# Mutational analysis of an antibody Fv against a glyoxalase-like protein

The starting design is an antibody Fv that sits with its VH loops against a largely helical surface of its target, a glyoxalase-like domain-containing protein from an unclassified Synechococcus. All structures and binding effects described here are computed, so they are plausible estimates rather than measurements.

Target: MDALDHLCLQVEDDPELQRHFYLANTPEQIVGLSLDLGILIEAEDFRALLRSGSTERWYVRGGDQTNPITHLKRVFRV

Starting design: VH: EVQLQESGPSLVKPSQTLSLTCSVTGVKITDRIWNWIRKFPGNKFEYMGYISFNGDTSYNPSLKSRISFTRDTSKNQFYLKLNSVTTEDTATYYCAILTITIWGAGTTVTVSS VL: DVVMTQSPVSLPVSLGDQASISCRSSQSLLHSSGNSFLHWFLQKPGQSPKLLIYKVSNRYSGVPDRFSGSGSGTDFTFKISRVEAEDLGVYFCFQRTYYPLTFGGGTKLEIK

The two are predicted to dock like this:
């Protein structure tokens, strides 16, 4: 399970973390949120994971506005 | 290096409002989620709540009728107000980043007549 | 709220001894991600709390390998393999699987 999976799973069951996740609009804010959840990762590592095509398992979670991978790709400009 | 420092009164009378400041250096406060935590006599910590990237707040339900957080992004500071204090609010108050990886040194507040 | 019960309250040791601290939660801390968000930190007098272990068993950056954590579900253990003078202080567990975050009552590590 990679850092994207860990982040998305942790925000899935916590509405307050989910709000923070979708309010975050810079890579620094997402990295900061990940550190807050115990996920030690840098912005470049997130970009690499987002480019690797691991997005498929998150398509079912919601529409474009609430899809965590769509949000991350927009924030990291991937 | 990120640093946090709490400041405010060391003594507050019952029924008054406690006001504290957290001053932050090394990171913009708009880049993280900021927390207040307090430690009562006897080593009992209580999580008080957070203020998010855009200023949205969330509070521990035990405090939500009495507590509010605000911030001033131009000063890189965020604030705690706790209304209607009693002697049970005597504690050391800490500001911290959400993961509790970086804390201030704490400021001790005594509520007494 | 999740109640965190920490024992012992005080742990007198000689330098070089192993130290072991227990933390128990009133309900499972296992998140659907497969992680348990159970952390350990140290507070020395007059100092800021310092994170040592996150997610049960992961050492935070710069933390010596003599510190370790283990456990699952509701039962967690923190160990120091060989206590040094700089390790003295009060150790706390806390959880963030459930809101609000809740803390153990602390264990004071002190010299016999």

Numbering is sequential along each chain. Binder residues carry the label VH or VL, and unlabelled residues belong to the target. VH Ile33, VH Tyr50 and VH Phe53 gather around His20, and the last also reaches Ala24 and Gln29. VH Thr30 forms a backbone hydrogen bond to Gln29, VH Arg32 lies against Gly32, and VH Ile97 and VH Thr99 meet Asp36.

## VH S58Y + VH L98N

VH Ser58 has no steady target contact, and VH Leu98, in CDR-H3, only grazes Asp36. Swapping in tyrosine and asparagine is predicted to leave a weaker binder than the starting design. The mutant cannot be placed reliably on the target, so no contacts explain the loss.

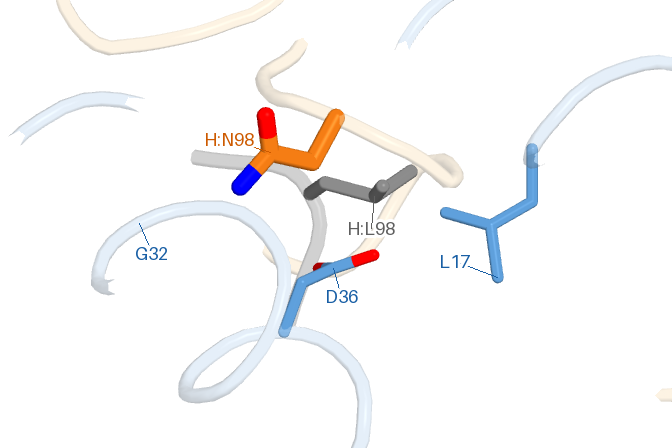
VH L98N near Leu17, Gly32 and Asp36, with the old side chain gray, the new one orange and target residues blue. Each close-up shows one of several predicted models, with close polar atoms joined by dashes; the text follows the consensus of the predictions, so the two can differ.

## VH T30I + VH L98Y

VH Thr30 bonds to Gln29 through its backbone, while VH Leu98 skims Asp36. Applied to this binder, the pair is predicted to be highly beneficial, and it becomes the running best. VH Ile30 keeps the backbone bond, and VH Tyr98 rests against Leu17, His20 and Leu33. The larger ring plausibly covers a mostly nonpolar patch that leucine misses, although neither mutation is tested alone.

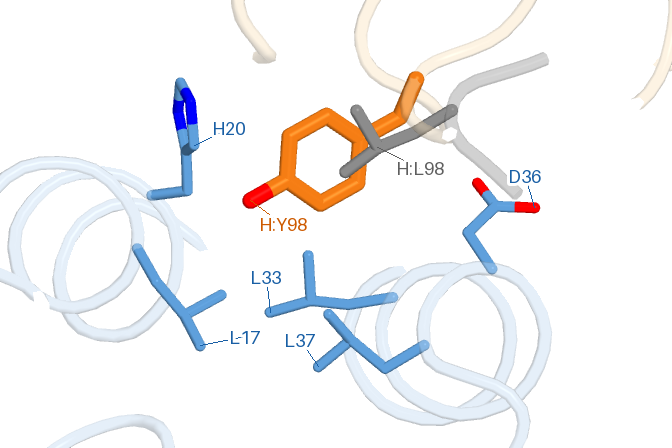
VH L98Y with target Leu17, His20, Leu33 and Asp36.

## VH R32V + VL Y99H

In the running best, VH Arg32 lies against Gly32 and forms a salt bridge with Asp36, whereas VL Tyr99 makes no lasting contact. The computed verdict is greatly reduced binding. No dependable bound arrangement emerges. Valine cannot pair with a carboxylate, which offers a likely, though not isolated, cause.

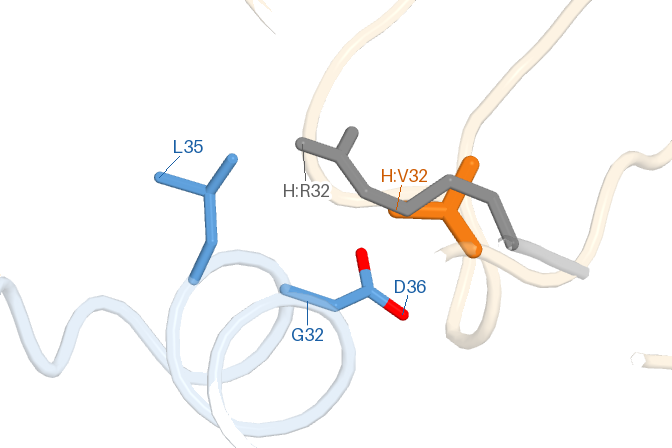
VH R32V with target Gly32, Leu35 and Asp36.

## VH Y98V + VL S33V

VH Tyr98 covers Leu17, His20 and Leu33, and VL Ser33 has no regular partner. Valine at both positions is expected to lower affinity. VH Val98 only brushes His20, while VL Val33 meets Pro15. That added contact apparently fails to make up for the missing ring.

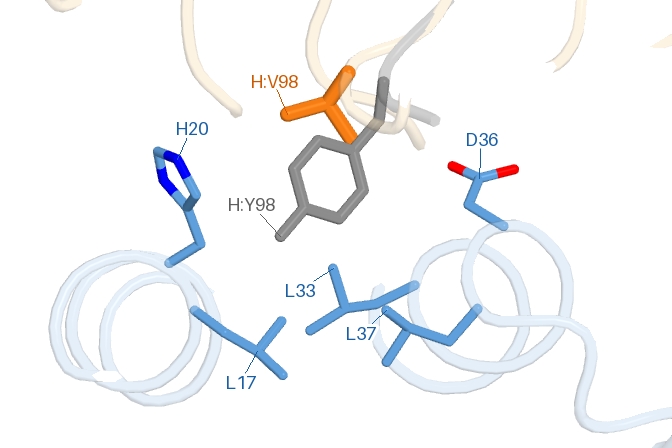
VH Y98V with target Leu17, His20 and Leu33.

## VH F53N + VL K55F

VH Phe53, in CDR-H2, spans His20, Leu23, Ala24 and Gln29, while VL Lys55 does not steadily engage the target. The two mutations make predicted binding much weaker. The mutant's placement is uncertain, but a small polar amide is probably a poor substitute for a broad hydrophobic ring.

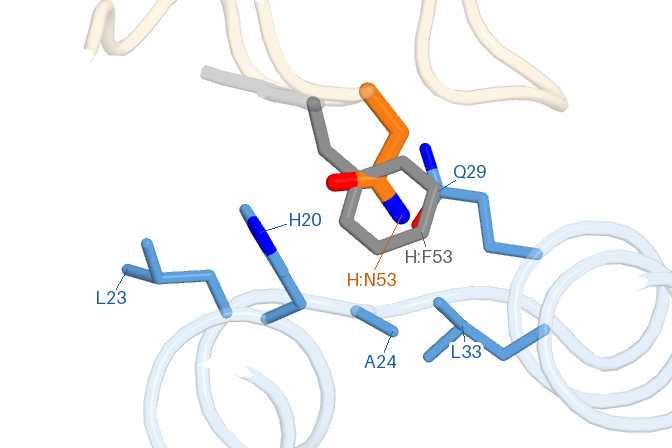
VH F53N with target His20, Leu23, Ala24 and Gln29.

## VH R32T + VL F37S

VH Arg32 contacts Gly32 and Asp36, and VL Phe37 has no consistent partner. Introducing threonine and serine is expected to leave a far weaker binder. The complex cannot be modelled with confidence. A second loss on replacing this arginine, with a different accompanying mutation, strengthens the case for its salt bridge.

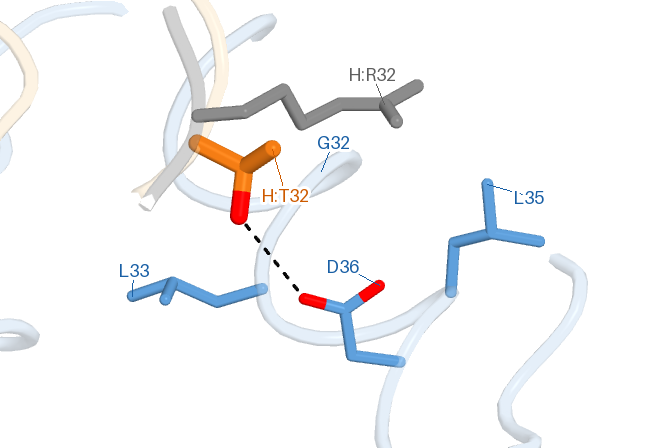
VH R32T with target Gly32, Leu33, Leu35 and Asp36.

## VH Y98L + VH T99K

VH Tyr98 lies on Leu17, His20 and Leu33, and VH Thr99 touches Asp36 and hydrogen-bonds to its backbone. Changing both is predicted to be severely detrimental. No reliable complex results. The mutant may lose both the aromatic cover and the hydrogen bond, and a positive charge near Asp36 does not appear to compensate.

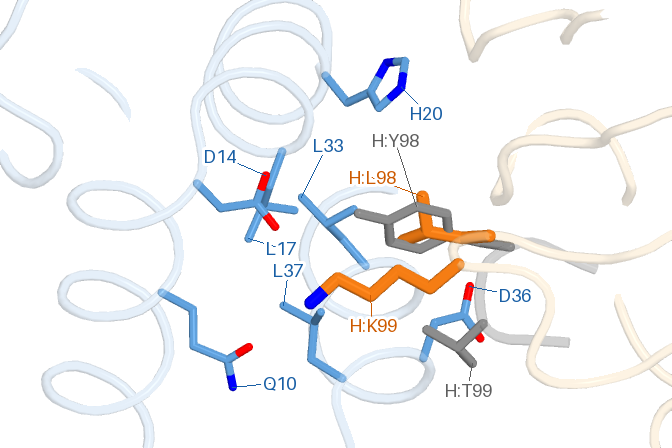
VH Y98L + VH T99K with target Leu17, His20, Leu33 and Asp36.

## VH I33L + VL F37E

VH Ile33 presses on His20, while VL Phe37 lacks a steady contact. The modelled verdict is reduced binding. VH Leu33 still meets His20, and VL Glu37 finds no partner. Elsewhere, VL His31 gains a hydrogen bond to the Asp13 backbone, but VH Tyr98 loses Leu17, suggesting an unfavorable shift in how the Fv sits.

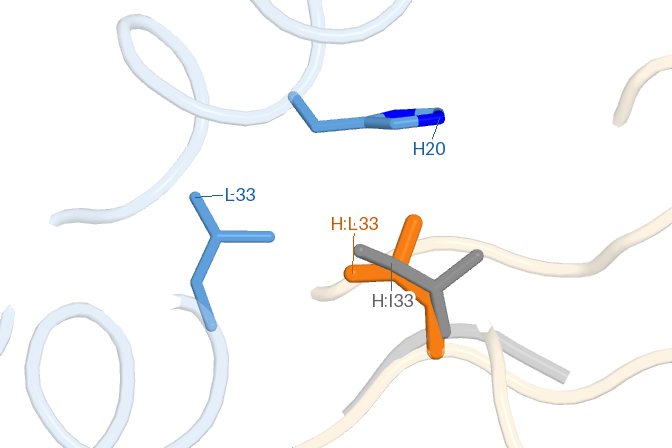
VH I33L with target His20 and Leu33.

## VH D31A + VH Y50R

VH Asp31 lies against Glu28, and VH Tyr50 against His20. Alanine and arginine in their places are expected to lower affinity. Both contacts persist and so do not explain the result, although a flexible cation may suit His20 less well than an aromatic ring.

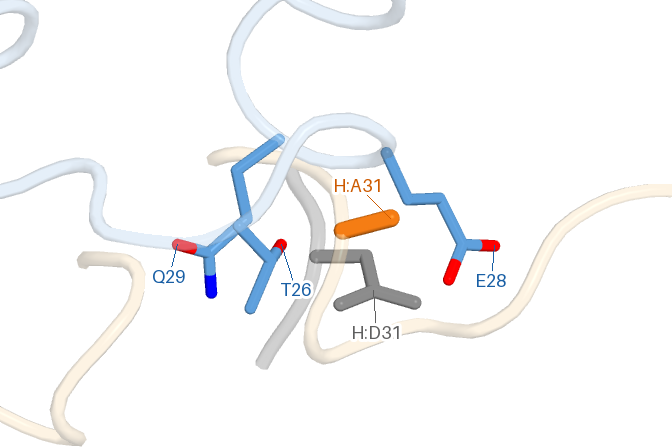
VH D31A with target Thr26, Glu28 and Gln29.

## VH D31N + VH N54R

VH Asp31 contacts Glu28, and VH Asn54 just reaches Leu23. These mutations make computed binding much weaker. VH Asn31 stays on Glu28, while VH Arg54 lies against Asn25. The bulky arginine might disturb neighboring VH Phe53, but the contacts show no clear cause.

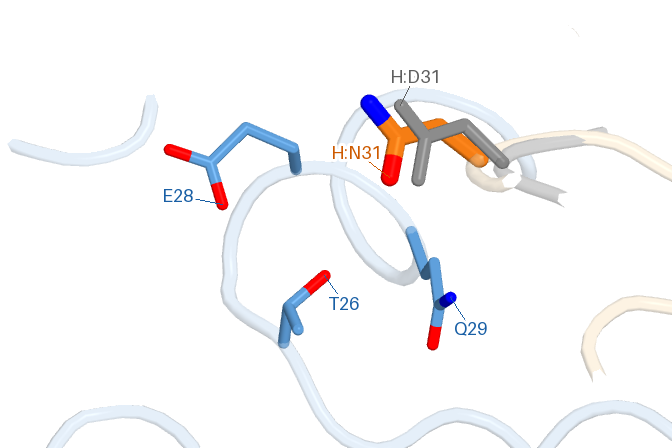
VH D31N with target Thr26, Glu28 and Gln29.

## VH S58E + VL Y99H

Neither VH Ser58 nor VL Tyr99 touches the target consistently. Swapping in glutamate and histidine is predicted to give a stronger binder, and both join the running best. VH Glu58 sits near the like-charged Glu16, and VL His99 has no steady contact, so the interface does not explain the gain. The tolerance of VL Y99H here does point to VH R32V as the cause of their earlier joint loss.

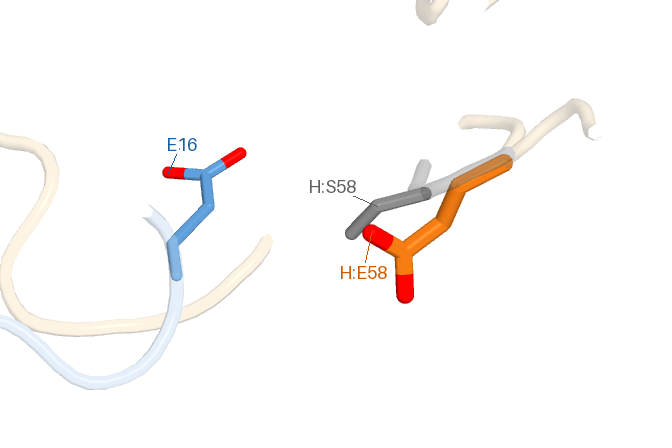
VH S58E with target Glu16.

## VH F53S + VL Y60D

VH Phe53 now touches Leu33 as well as His20, Leu23, Ala24 and Gln29, while VL Tyr60 grazes Leu35 and Gly38. Applied together, the mutations are predicted to be strongly detrimental. No trustworthy placement is found. As with asparagine, serine at VH position 53 probably leaves a wide surface uncovered.

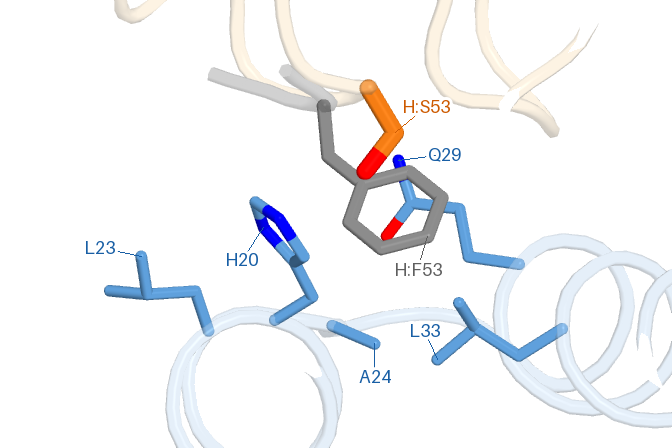
VH F53S with target His20, Leu23, Ala24, Gln29 and Leu33.

## VH D31N + VH R32G

VH Asp31 adjoins Glu28, and VH Arg32 reaches across Gly32 to pair with Asp36. The predicted verdict is sharply reduced binding. VH Asn31 touches Glu28 and Gln29, but VH Gly32 holds no steady contact. Elsewhere, VH Val2 meets Leu35, VH Tyr50 hydrogen-bonds to Arg19, and VH Tyr98 reaches Glu16. These scattered gains seem unable to replace the salt bridge, and glycine may also loosen the loop.

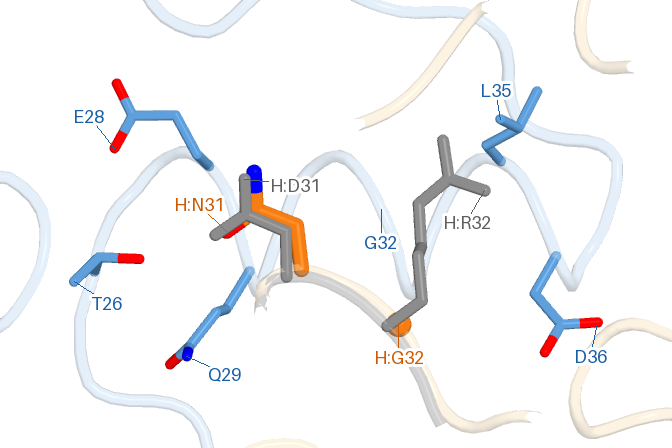
VH D31N + VH R32G with target Glu28, Gln29, Gly32 and Asp36.

## VH I33F + VH Y50F

VH Ile33 and VH Tyr50 both rest on His20. Phenylalanine at both sites is expected to lower affinity substantially. Each ring keeps His20, and VH Phe33 adds Leu23, but VH Arg32 loses its close packing against Asp36. Extra bulk at VH position 33 may displace the adjacent arginine, though the missing tyrosine hydroxyl could also matter.

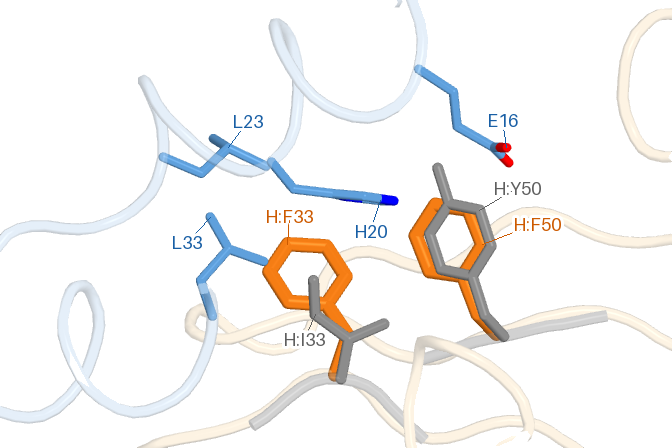
VH I33F + VH Y50F with target Glu16, His20, Leu23 and Leu33.

## VH I33H + VL Y60M

VH Ile33 contacts His20, and VL Tyr60 lightly touches Leu35 and Gly38. Histidine and methionine make modelled binding far weaker. The bound geometry is unresolved. Since leucine, phenylalanine and histidine at VH position 33 all accompany losses, the site may prefer isoleucine's compact, β-branched shape.

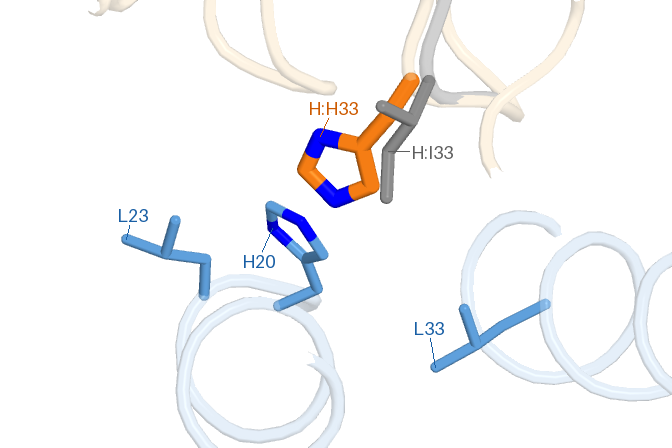
VH I33H with target His20, Leu23 and Leu33.

## VH D31H + VH F53T

VH Asp31 borders Glu28, while VH Phe53 covers the surface around His20 and Leu23. Substituting histidine and threonine is predicted to leave a much weaker binder. As in the other mutants lacking this phenylalanine, no convincing complex forms, which suggests that the ring anchors the interface.

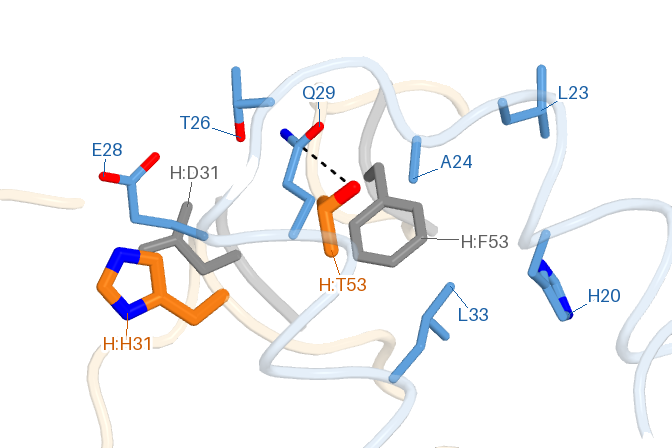
VH D31H + VH F53T with target His20, Leu23, Ala24, Glu28 and Gln29.

## VH S52D + VH I100L

VH Ser52 hydrogen-bonds to His20, and VH Ile100 makes no sustained contact. In this binder, the pair is predicted to be beneficial, and both mutations enter the running best. VH Asp52 gives up the hydrogen bond and only skims Leu23, while VH Leu100 still has no steady partner. The contacts do not account for the improvement, which might arise from loop shape or longer-range electrostatics.

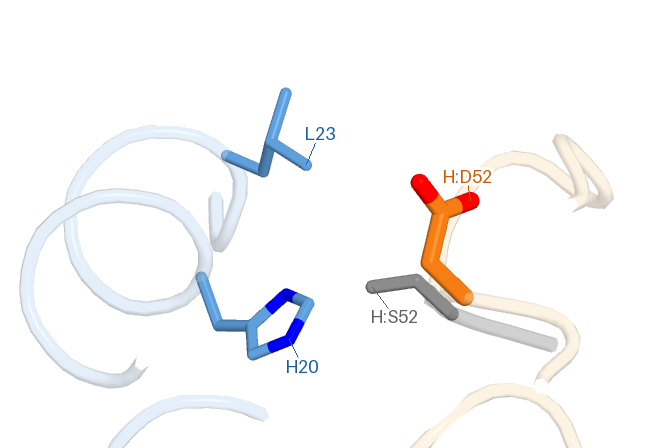
VH S52D with target His20 and Leu23.

## VH D31L + VL F37M

VH Asp31 lies against Glu28, and VL Phe37 now rests on Asp14. Leucine and methionine here are expected to lower affinity. VH Leu31 retains Glu28, and VL Met37 touches Asp13 and Asp14. VL Lys55 gains a salt bridge to Asp13, and VL Asn35 trades its bond to the Asp13 backbone for another hydrogen bond and close contact with that residue. These additions leave the loss unexplained.

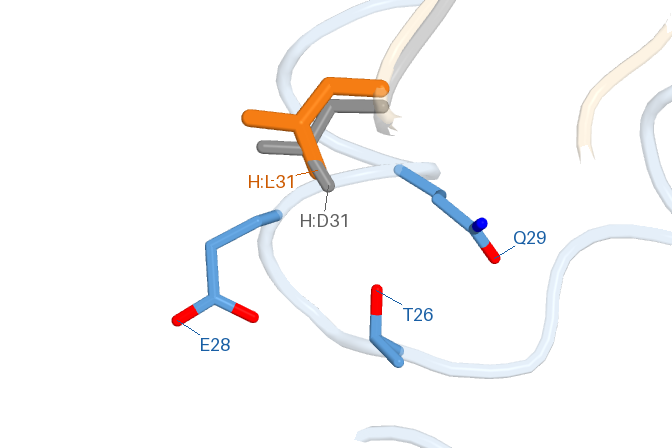
VH D31L with target Thr26, Glu28 and Gln29.

## VH T30I + VH S52D + VH S58E + VH L98Y + VH I100L + VL Y99H

The best design overall combines the three retained pairs. It is predicted to bind far better than the starting design, and its interface is modelled with confidence.

Final design: VH: EVQLQESGPSLVKPSQTLSLTCSVTGVKIIDRIWNWIRKFPGNKFEYMGYIDFNGDTEYNPSLKSRISFTRDTSKNQFYLKLNSVTTEDTATYYCAIYTLTIWGAGTTVTVSS VL: DVVMTQSPVSLPVSLGDQASISCRSSQSLLHSSGNSFLHWFLQKPGQSPKLLIYKVSNRYSGVPDRFSGSGSGTDFTFKISRVEAEDLGVYFCFQRTYHPLTFGGGTKLEIK

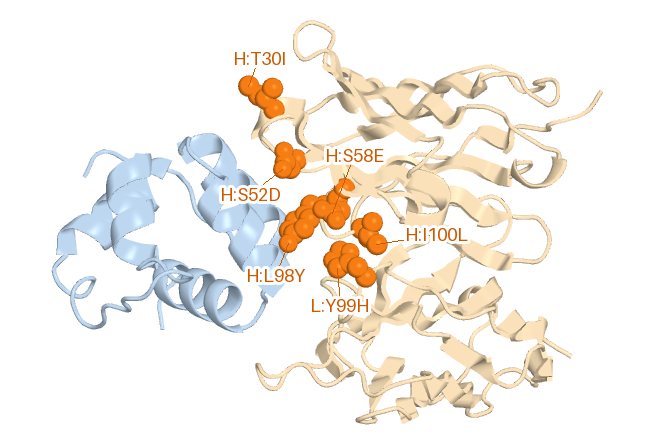
The final complex, with the target pale blue, the binder pale orange and side chains that differ from the start as orange spheres.

The predictions favor aromatic and hydrophobic cover around His20: VH Phe53 extending toward Leu23 and Ala24, VH Tyr98 toward Leu17 and Leu33, and VH Ile33 and VH Tyr50 alongside. At Asp36 they favor a salt bridge from VH Arg32, supported by VH Ile97 and the hydrogen bond from VH Thr99. At one edge, VH Ile30 and VH Asp31 meet Gln29 and Glu28. At another, CDR-L1 follows Asp13 to Pro15, and VL Arg96, never varied, pairs with Asp14 and Glu16. The pairs VH S58E + VL Y99H and VH S52D + VH I100L are favored without an evident structural reason.

Because every mutant carries two mutations, preferences at single positions remain inferences. Within that limit, the predictions argue against small polar residues at VH position 53, smaller nonaromatic ones at VH position 98, an uncharged VH position 32, and replacement of VH Ile33 or VH Asp31. They favor preserving the fit around His20 and Asp36 over adding contacts at the rim.